# Designing a minibinder for a mycobacterial YbaB/EbfC protein

The surface this binder covers is mostly helical, with nonpolar side chains interspersed with charged ones. It belongs to the target, a YbaB/EbfC family nucleoid-associated protein from Mycobacterium.

Target sequence: MTDDEYVAAIEQGLRVTRARIAQFHAALQQAVELDPIGDLVRATLDADGYLSDLSIDPTALTGHTHTELEELITEVLRASNLRLREAAQEAIDRYFAKGSSSWQDLKALGEDW

Starting binder, 69 residues with three helices: SKIFLLRALFDYLVKEAKESPNKEKLKKIVDKLQKQIDEAEENDDEEKMEKLLEQVAKLVQFVVALNSQ

Structure prediction before any mutation:
């Protein structure tokens, strides 16, 4: 293998890695388009995991104690985060399941940080 | 911010590295990455987060391949 062929192989591996990251990110973007979790309290996360919307129906304010409402909000946020984490896990399993990089390539990347 | 993607991939890397024949060497790399990720998040350093995301993704691919053999 010539030096040019080695460099080309490394560059192709980086392009594959970047494509897999993009697929992973796109899968999370699709996951956040799912219907919000909850009924009277609803939450939406963005693909970066930040809360992008929190909706509280006015009837939740009159039908619950402060403690009950706090618990409901917490549960909705927890469930929303879990759903996104599970989507992330599934996407990683799908797009990274068959890595092919050599140990030498890994060392070269690690030494550049 | 890419921090969620980075943390999700890094958590995956940690789990795969523990099952690797090279876990002692990978642990040193993982510990270094943990510090760099924490630092990048603390400083809101998006350029560093992007670089780390690529490095962690490459490591995941390598370790998954290693554990498949």
């Amino acid at each position: 293998m010539t030096d040019d062929e080695y460099v080309a192989a490394i560059e192709q591996g980086l392009r594959v890695t970047r494509a897999r990251i993009a697929q992973f990110h796109a899968a999370l973007q699709q996951a956040v388009e799912l219907d919000p979790i909850g009924d009277l309290v609803r939450a939406t996360l963005d693909a970066d995991g930040y809360l992008s919307d929190l909706s509280i129906d006015p009837t939740a304010l009159t039908g619950h104690t402060h403690t009950e409402l706090e618990e409901l909000i917490t549960e909705v946020l927890r469930a929303s985060n879990l759903r996104l984490r599970e989507a992330a896990q599934e996407a990683i399993d799908r797009y990274f399941a068959k890595g092919s990089s050599s140990w030498q390539d890994l060392k070269a990347l690690g030494e550049d940080w | 911010s890419k921090i969620f993607l980075l943390r999700a991939l890094f958590d995956y890397l940690v789990k795969e590295a523990k099952e690797s024949p090279n876990k002692e060497k990978l642990k040193k790399i993982v510990d270094k990455l943990q510090k760099q990720i924490d630092e990048a998040e603390e400083n809101d350093d998006e350029e560093k987060m992007e670089k780390l995301l690529e490095q962690v993704a490459k490591l995941v691919q390598f370790v998954v391949a290693l554990n498949s053999q």

Initially, the binder's first helix lies against target F24, H25, L28 and I92, its second meets target W113, and its third runs past target R18, I21 and F96. All structures here are computed, and each change is judged by how a model rates the predicted interface, so nothing is measured. Each candidate is built on the running best, and only improvements are carried forward.

## Candidate 1

Does K2L+Q36A+E54Q gain or lose affinity compared with the starting design?

Prediction: It loses a great deal. The binder can no longer be placed reliably on the target. Beforehand, binder K2 has no stable contact and Q36 only grazes target W113, whereas E54 in helix 3 forms a salt bridge with target R18. Losing that charge pair is the likeliest cause, although the three changes are not separated.

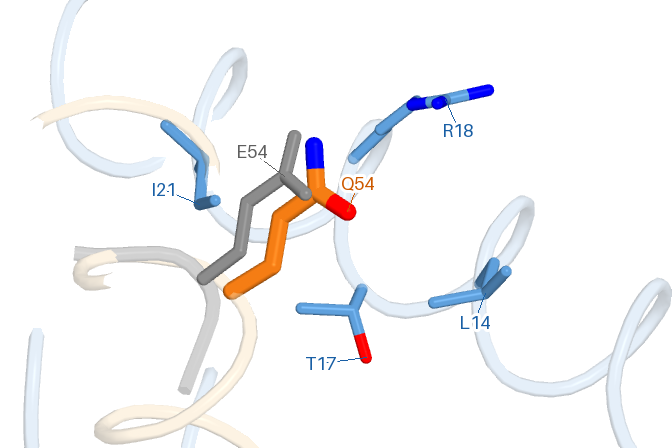
E54Q near target R18 and I21, with the old side chain gray, the new one orange and target residues blue. Only one of the repeated predictions is pictured each time, with dashes for its possible hydrogen bonds; the description keeps to bonds found in a majority of the models.

## Candidate 2

If K58Y were made, would binding suffer?

Prediction: No, it would hold steady. Binder K58, in helix 3, rests against target L109. Tyrosine keeps that contact and reaches target L106 too, without an evident benefit, so lysine stays.

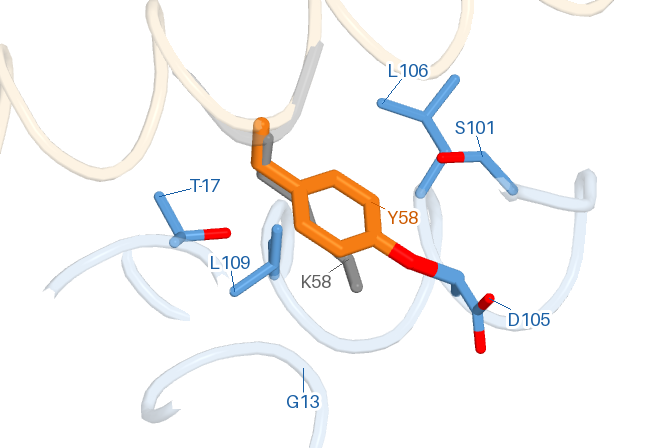
K58Y beside target L106 and L109.

## Candidate 3

Does K58F make the binder bind better?

Prediction: Yes, binding goes up, and K58F is carried forward. The binder shifts, and position 58 leaves target L109 for G13 and L14, where glycine plausibly leaves room for a flat, nonpolar ring. Binder N22 now meets target W113 and binder L66 meets target G110, while binder Y12 and V60 lose contacts. The gain may reflect this whole rearrangement.

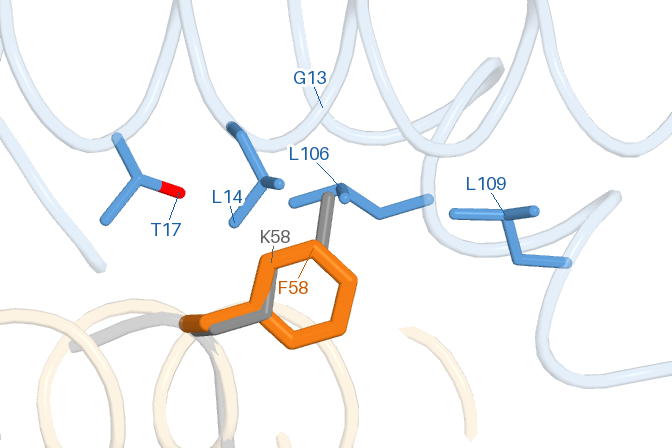
K58F near target G13, L14 and L109, with the old binder laid onto the new pose.

## Candidate 4

Is binding lost with A65I?

Prediction: No, it is preserved. Binder A65, late in helix 3, only brushes target W103 and K107. The larger isoleucine settles against both, but filling this space brings no clear advantage, and alanine stays.

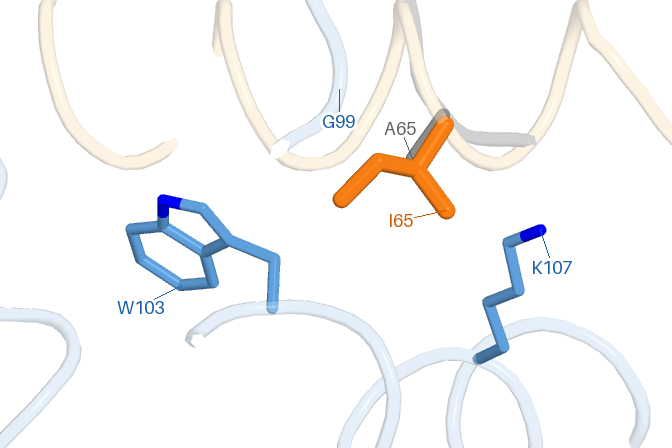
A65I beside target W103 and K107.

## Candidate 5

Is binding increased, decreased or unchanged by K25I?

Prediction: Greatly decreased. Binder K25, in helix 2, lies against target W113 and hydrogen-bonds to its backbone. Isoleucine's side chain cannot donate that bond and finds no lasting contact. Binder N22 and L26 also let go of the tryptophan, suggesting that lysine holds this patch together.

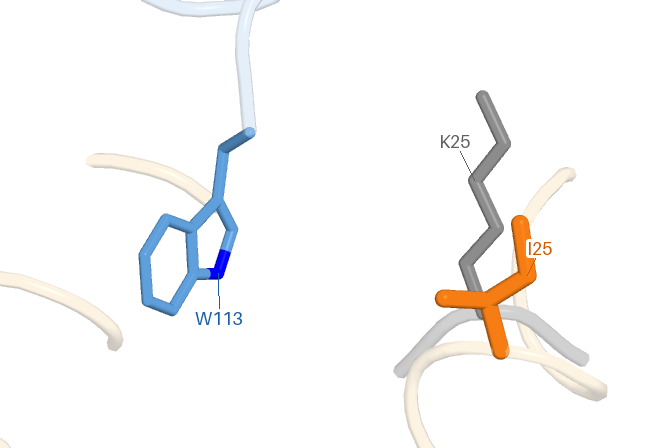
K25I beside target W113.

## Candidate 6

Does binding survive K2E+L5K+L66R intact?

Prediction: Yes, intact, though no better. Binder K5 keeps leucine's contacts with target F24, H25 and L28, probably through its hydrocarbon stem, and adds a hydrogen bond to H25. Binder position 2 loses its faint contacts, and position 66 trades target G110 for a light touch on W113. Elsewhere, binder L9 leaves target F24 and binder K25 loses its hydrogen bond. Gains and losses may cancel.

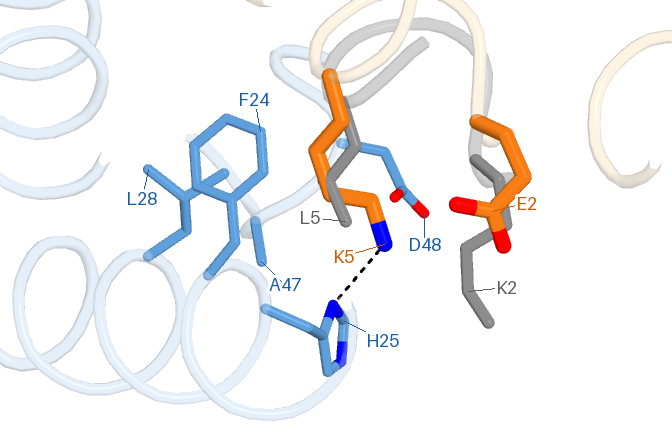
L5K and K2E near target F24, H25, L28 and D48.

## Candidate 7

Does E54R gain or lose affinity compared with the running best?

Prediction: It loses affinity heavily. No dependable bound arrangement emerges. The change replaces the negative partner of target R18 with another positive side chain, probably turning attraction into repulsion. This supports the suspicion that E54Q harms candidate 1.

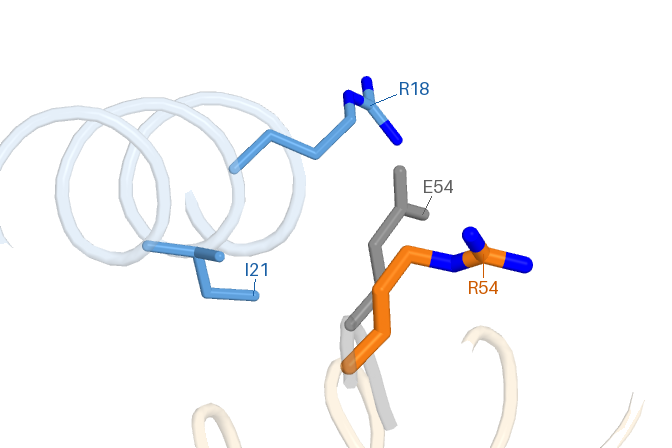
E54R beside target R18 and I21.

## Candidate 8

If L5M were made, would binding suffer?

Prediction: No, it would actually improve, and L5M joins the running best. In helix 1, methionine touches the same target residues as leucine: F24, H25 and L28. Its flexible, unbranched chain may fit them more comfortably, but the contacts alone do not explain the gain.

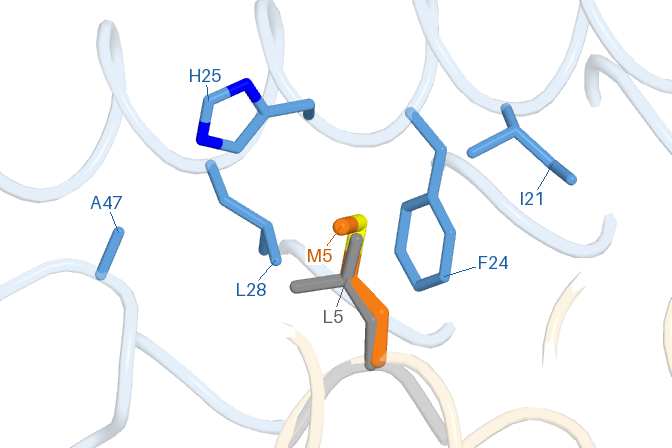
L5M among target F24, H25 and L28.

## Candidate 9

Does F58Y improve binding to the target?

Prediction: No, binding stays about the same. Binder F58 contacts target G13, L14 and W103 at this stage, whereas tyrosine, with its added hydroxyl, lies against L106 and W113. Binder A65 loses target K107. Tyrosine has now roughly matched both lysine and phenylalanine, a caution against reading fine distinctions into these comparisons.

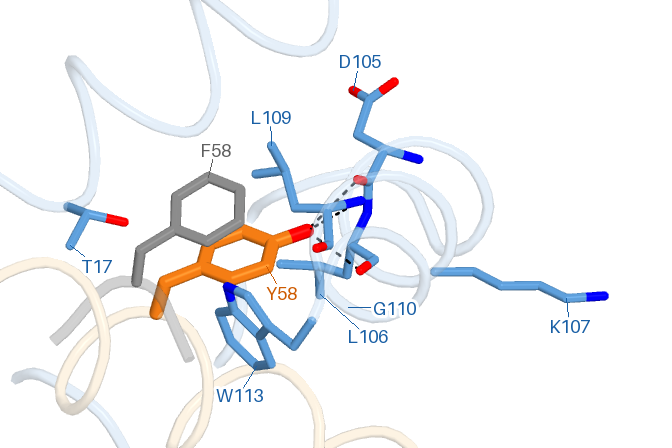
F58Y near target L106 and W113.

## Candidate 10

Is binding lost with Q69N?

Prediction: No, it is maintained. The binder's last residue goes from skimming target K107 and E111 to hydrogen-bonding with K107. A bond at a chain end competes with water and may be worth little. Glutamine stays.

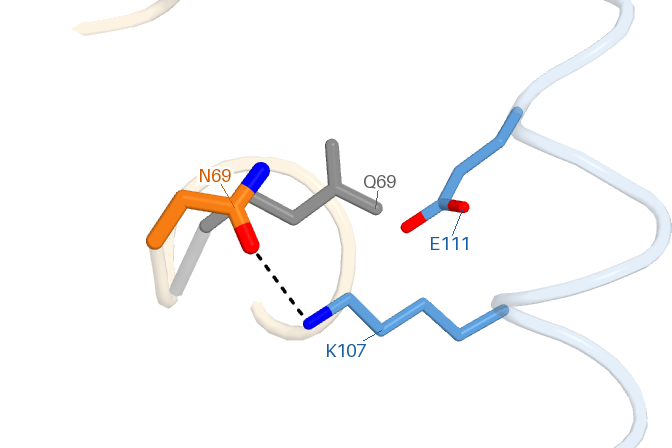
Q69N beside target K107 and E111.

## Candidate 11

Does V60F leave binding increased, decreased or unchanged?

Prediction: Unchanged. Binder V60, in helix 3, scarcely reaches target F96, while phenylalanine sits against both I92 and F96. Binder Y12 also regains target Q89 and a hydrogen bond to D93. The ring suits these nonpolar neighbors, and it is unclear why the extra contacts yield no gain.

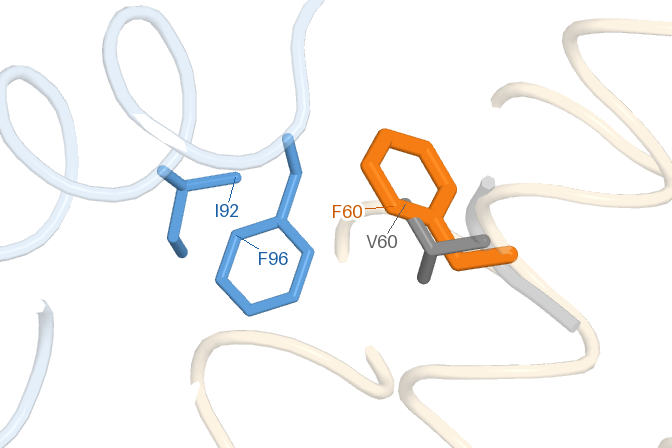
V60F beside target I92 and F96.

## Candidate 12

Does binding survive F58S intact?

Prediction: Yes, intact. Small, polar serine gives up the ring's contacts with target G13, L14 and W103 and touches D105. Binder F62 exchanges target G110 for W103, binder A65 loses target K107, and binder Y12 recovers target Q89 and D93. These adjustments may compensate for the missing ring.

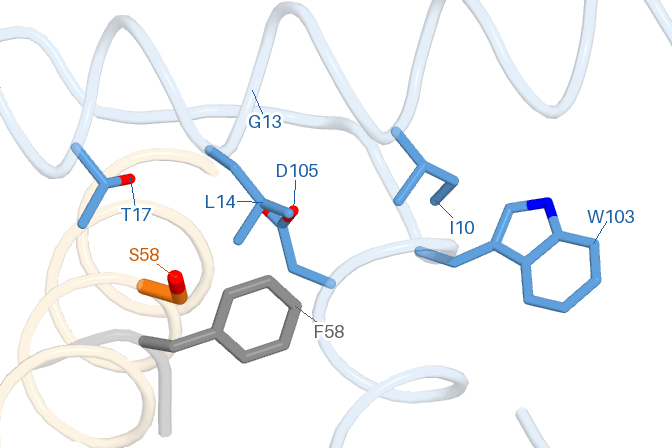
F58S near target G13, L14, W103 and D105.

## Candidate 13

Does F58H gain or lose affinity relative to the running best?

Prediction: Neither; affinity is conserved. Histidine's polar ring leaves phenylalanine's partners, hydrogen-bonds to target T17 and rests on L109 and W113, while binder A65 again loses target K107. This region seems to offer different partners to different side chains. Binder F58 stays.

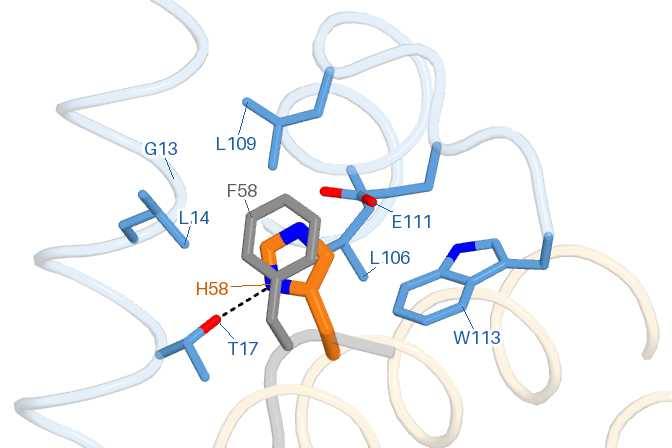
F58H near target T17, L109 and W113.

## Candidate 14

If Q69E were made, would binding suffer?

Prediction: No, it would hold level. Glancing contacts with target K107 and E111 give way to a backbone hydrogen bond with K107, and binder I29 picks up target W113. The new negative charge forms no salt bridge, and the change is not kept.

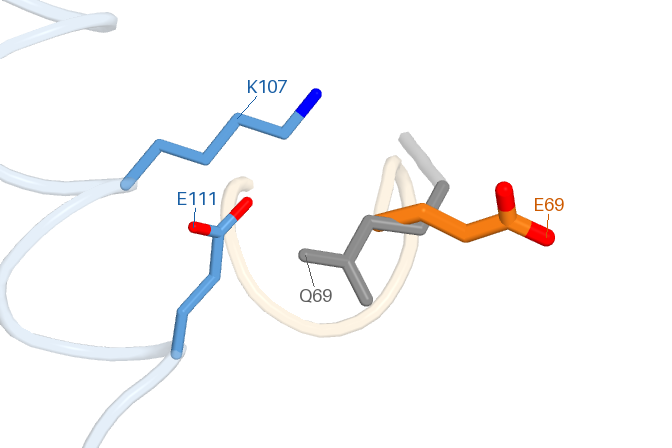
Q69E beside target K107 and E111.

## Candidate 15

Does K2D+F4L+Q61M make the binder bind better?

Prediction: Yes, binding rises, and all three changes are carried forward. In helix 3, binder Q61 hydrogen-bonds to target T17, R20 and W103. Methionine gives up those bonds, keeps target F96 and nestles against V16, T17 and L106, a largely nonpolar setting that suits it.

In helix 1, binder L4 retains target L28, D48 and L84 while exchanging A88 for A47. Binder D2, like the lysine before it, hardly meets target D48, but binder S1 gains a hydrogen bond to that residue and binder I3 now leans on it. Either region could supply the benefit, so no single change gets the credit.

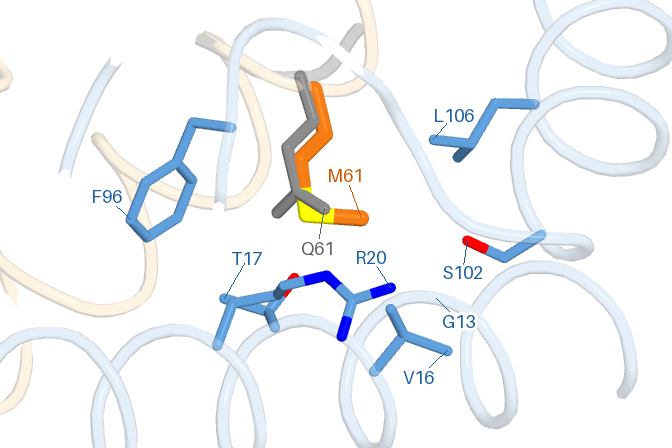
Q61M among target V16, T17, R20, F96 and L106.

## Candidate 16

Is binding lost with V64L?

Prediction: Yes, binding declines. Binder V64, in helix 3, sits against target W103, which leucine only grazes despite being larger. A new contact between binder V60 and target F96 does not make up the difference. Valine's compact shape probably fits the tryptophan better.

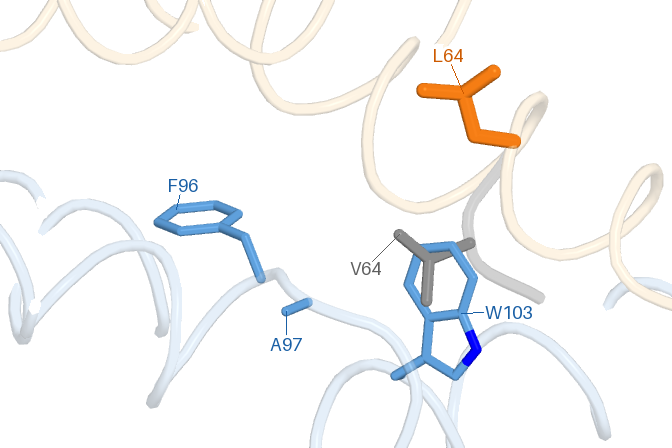
V64L near target F96, A97 and W103.

## Candidate 17

Is binding increased, decreased or unchanged with L53Y?

Prediction: Sharply decreased. Binder L53, in helix 3, makes a nonpolar contact with target I21, next to the salt bridge. With tyrosine, the model finds no convincing complex. A bulky ring with a polar tip may not fit here, though no reliable structure confirms a clash.

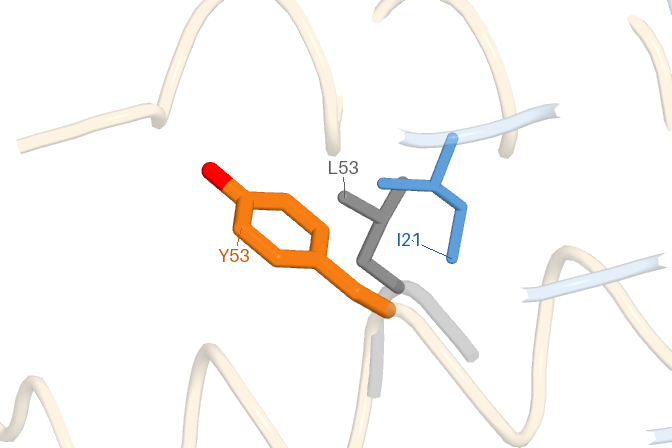
L53Y beside target I21.

## Candidate 18

Does binding survive I29K+E41Q+F58W intact?

Prediction: Yes, at about the same level. In helix 2, binder K29 engages target W113 more fully than isoleucine does, while position 41 loses a marginal contact with target Y50. Binder W58 lies on target L109 and G110 in place of G13, L14 and L106. Binder M61 loses target V16, and binder L66 loses target G110. The exchanges appear to balance, and none is kept.

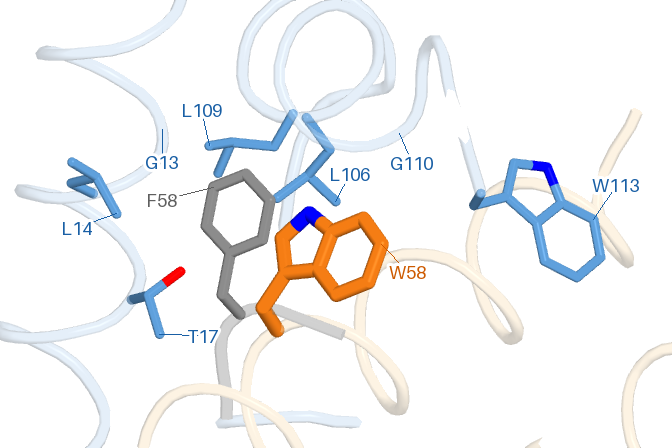
F58W near target G13, L14, L109 and G110.

## Candidate 19

Does M5I+L9F+Y12F gain or lose affinity compared with the running best?

Prediction: It loses affinity by a wide margin, and the binder's placement becomes uncertain. All three positions lie in helix 1. Beforehand, binder M5 contacts target F24, H25 and L28, binder L9 spans target F24, I92 and F96, and binder Y12 touches target I92. Branching at 5, bulk at 9 or the missing hydroxyl at 12 could each contribute.

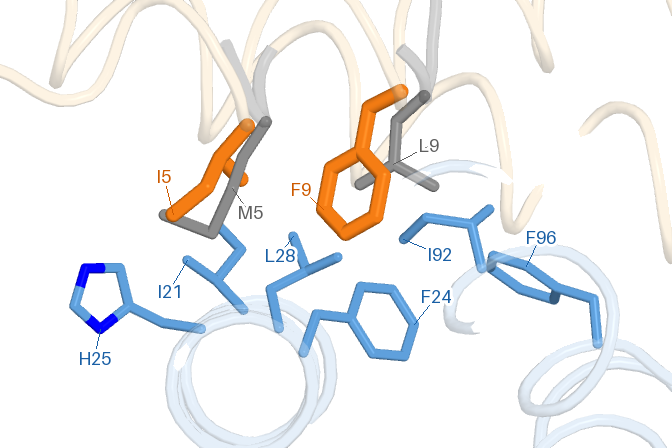
M5I and L9F near target F24, L28, I92 and F96.

## The resulting design

Candidate 15 is the overall best, carrying K2D+F4L+L5M+K58F+Q61M. Its interface is modelled with confidence, and it is predicted to bind far better than the starting design.

Final sequence: SDILMLRALFDYLVKEAKESPNKEKLKKIVDKLQKQIDEAEENDDEEKMEKLLEQVAFLVMFVVALNSQ

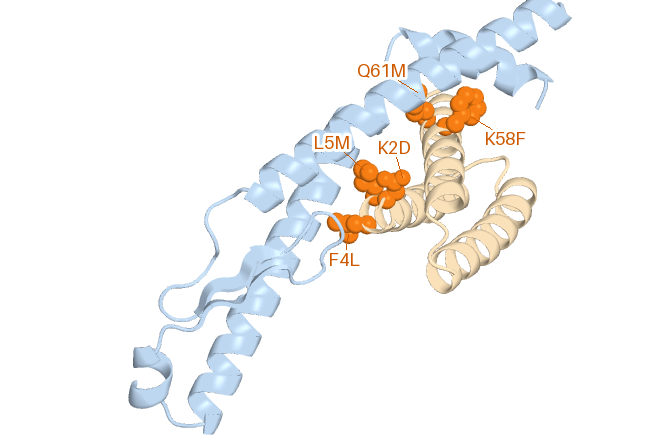
The whole final complex, with the target pale blue, the binder pale orange and side chains that differ from the start as orange spheres.

## What this target wants from a binder

The predictions favor a nonpolar core with well-fitted side chains. In helix 1, that means binder L4, M5 and L9 against the target surface formed by F24, L28, L84, I92 and F96. In helix 3, it means binder L53 and A57 on target I21, binder M61 among target V16, F96 and L106, and compact binder V64 on target W103. The support for binder L4 and M61 comes only from a combined change.

They also favor two polar anchors: an acidic side chain at binder 54 facing target R18, and lysine at binder 25 reaching the backbone of target W113. Phenylalanine improves on lysine at binder 58, but later designs tolerate other rings and even serine there. Added contacts at binder 60, 65 and 69 bring no predicted gain.

The changes to avoid, by these predictions, are reversing or probably even neutralizing the charge at binder 54, replacing K25 with a nonpolar residue such as isoleucine, enlarging L53 to tyrosine or V64 to leucine, and making M5I+L9F+Y12F together.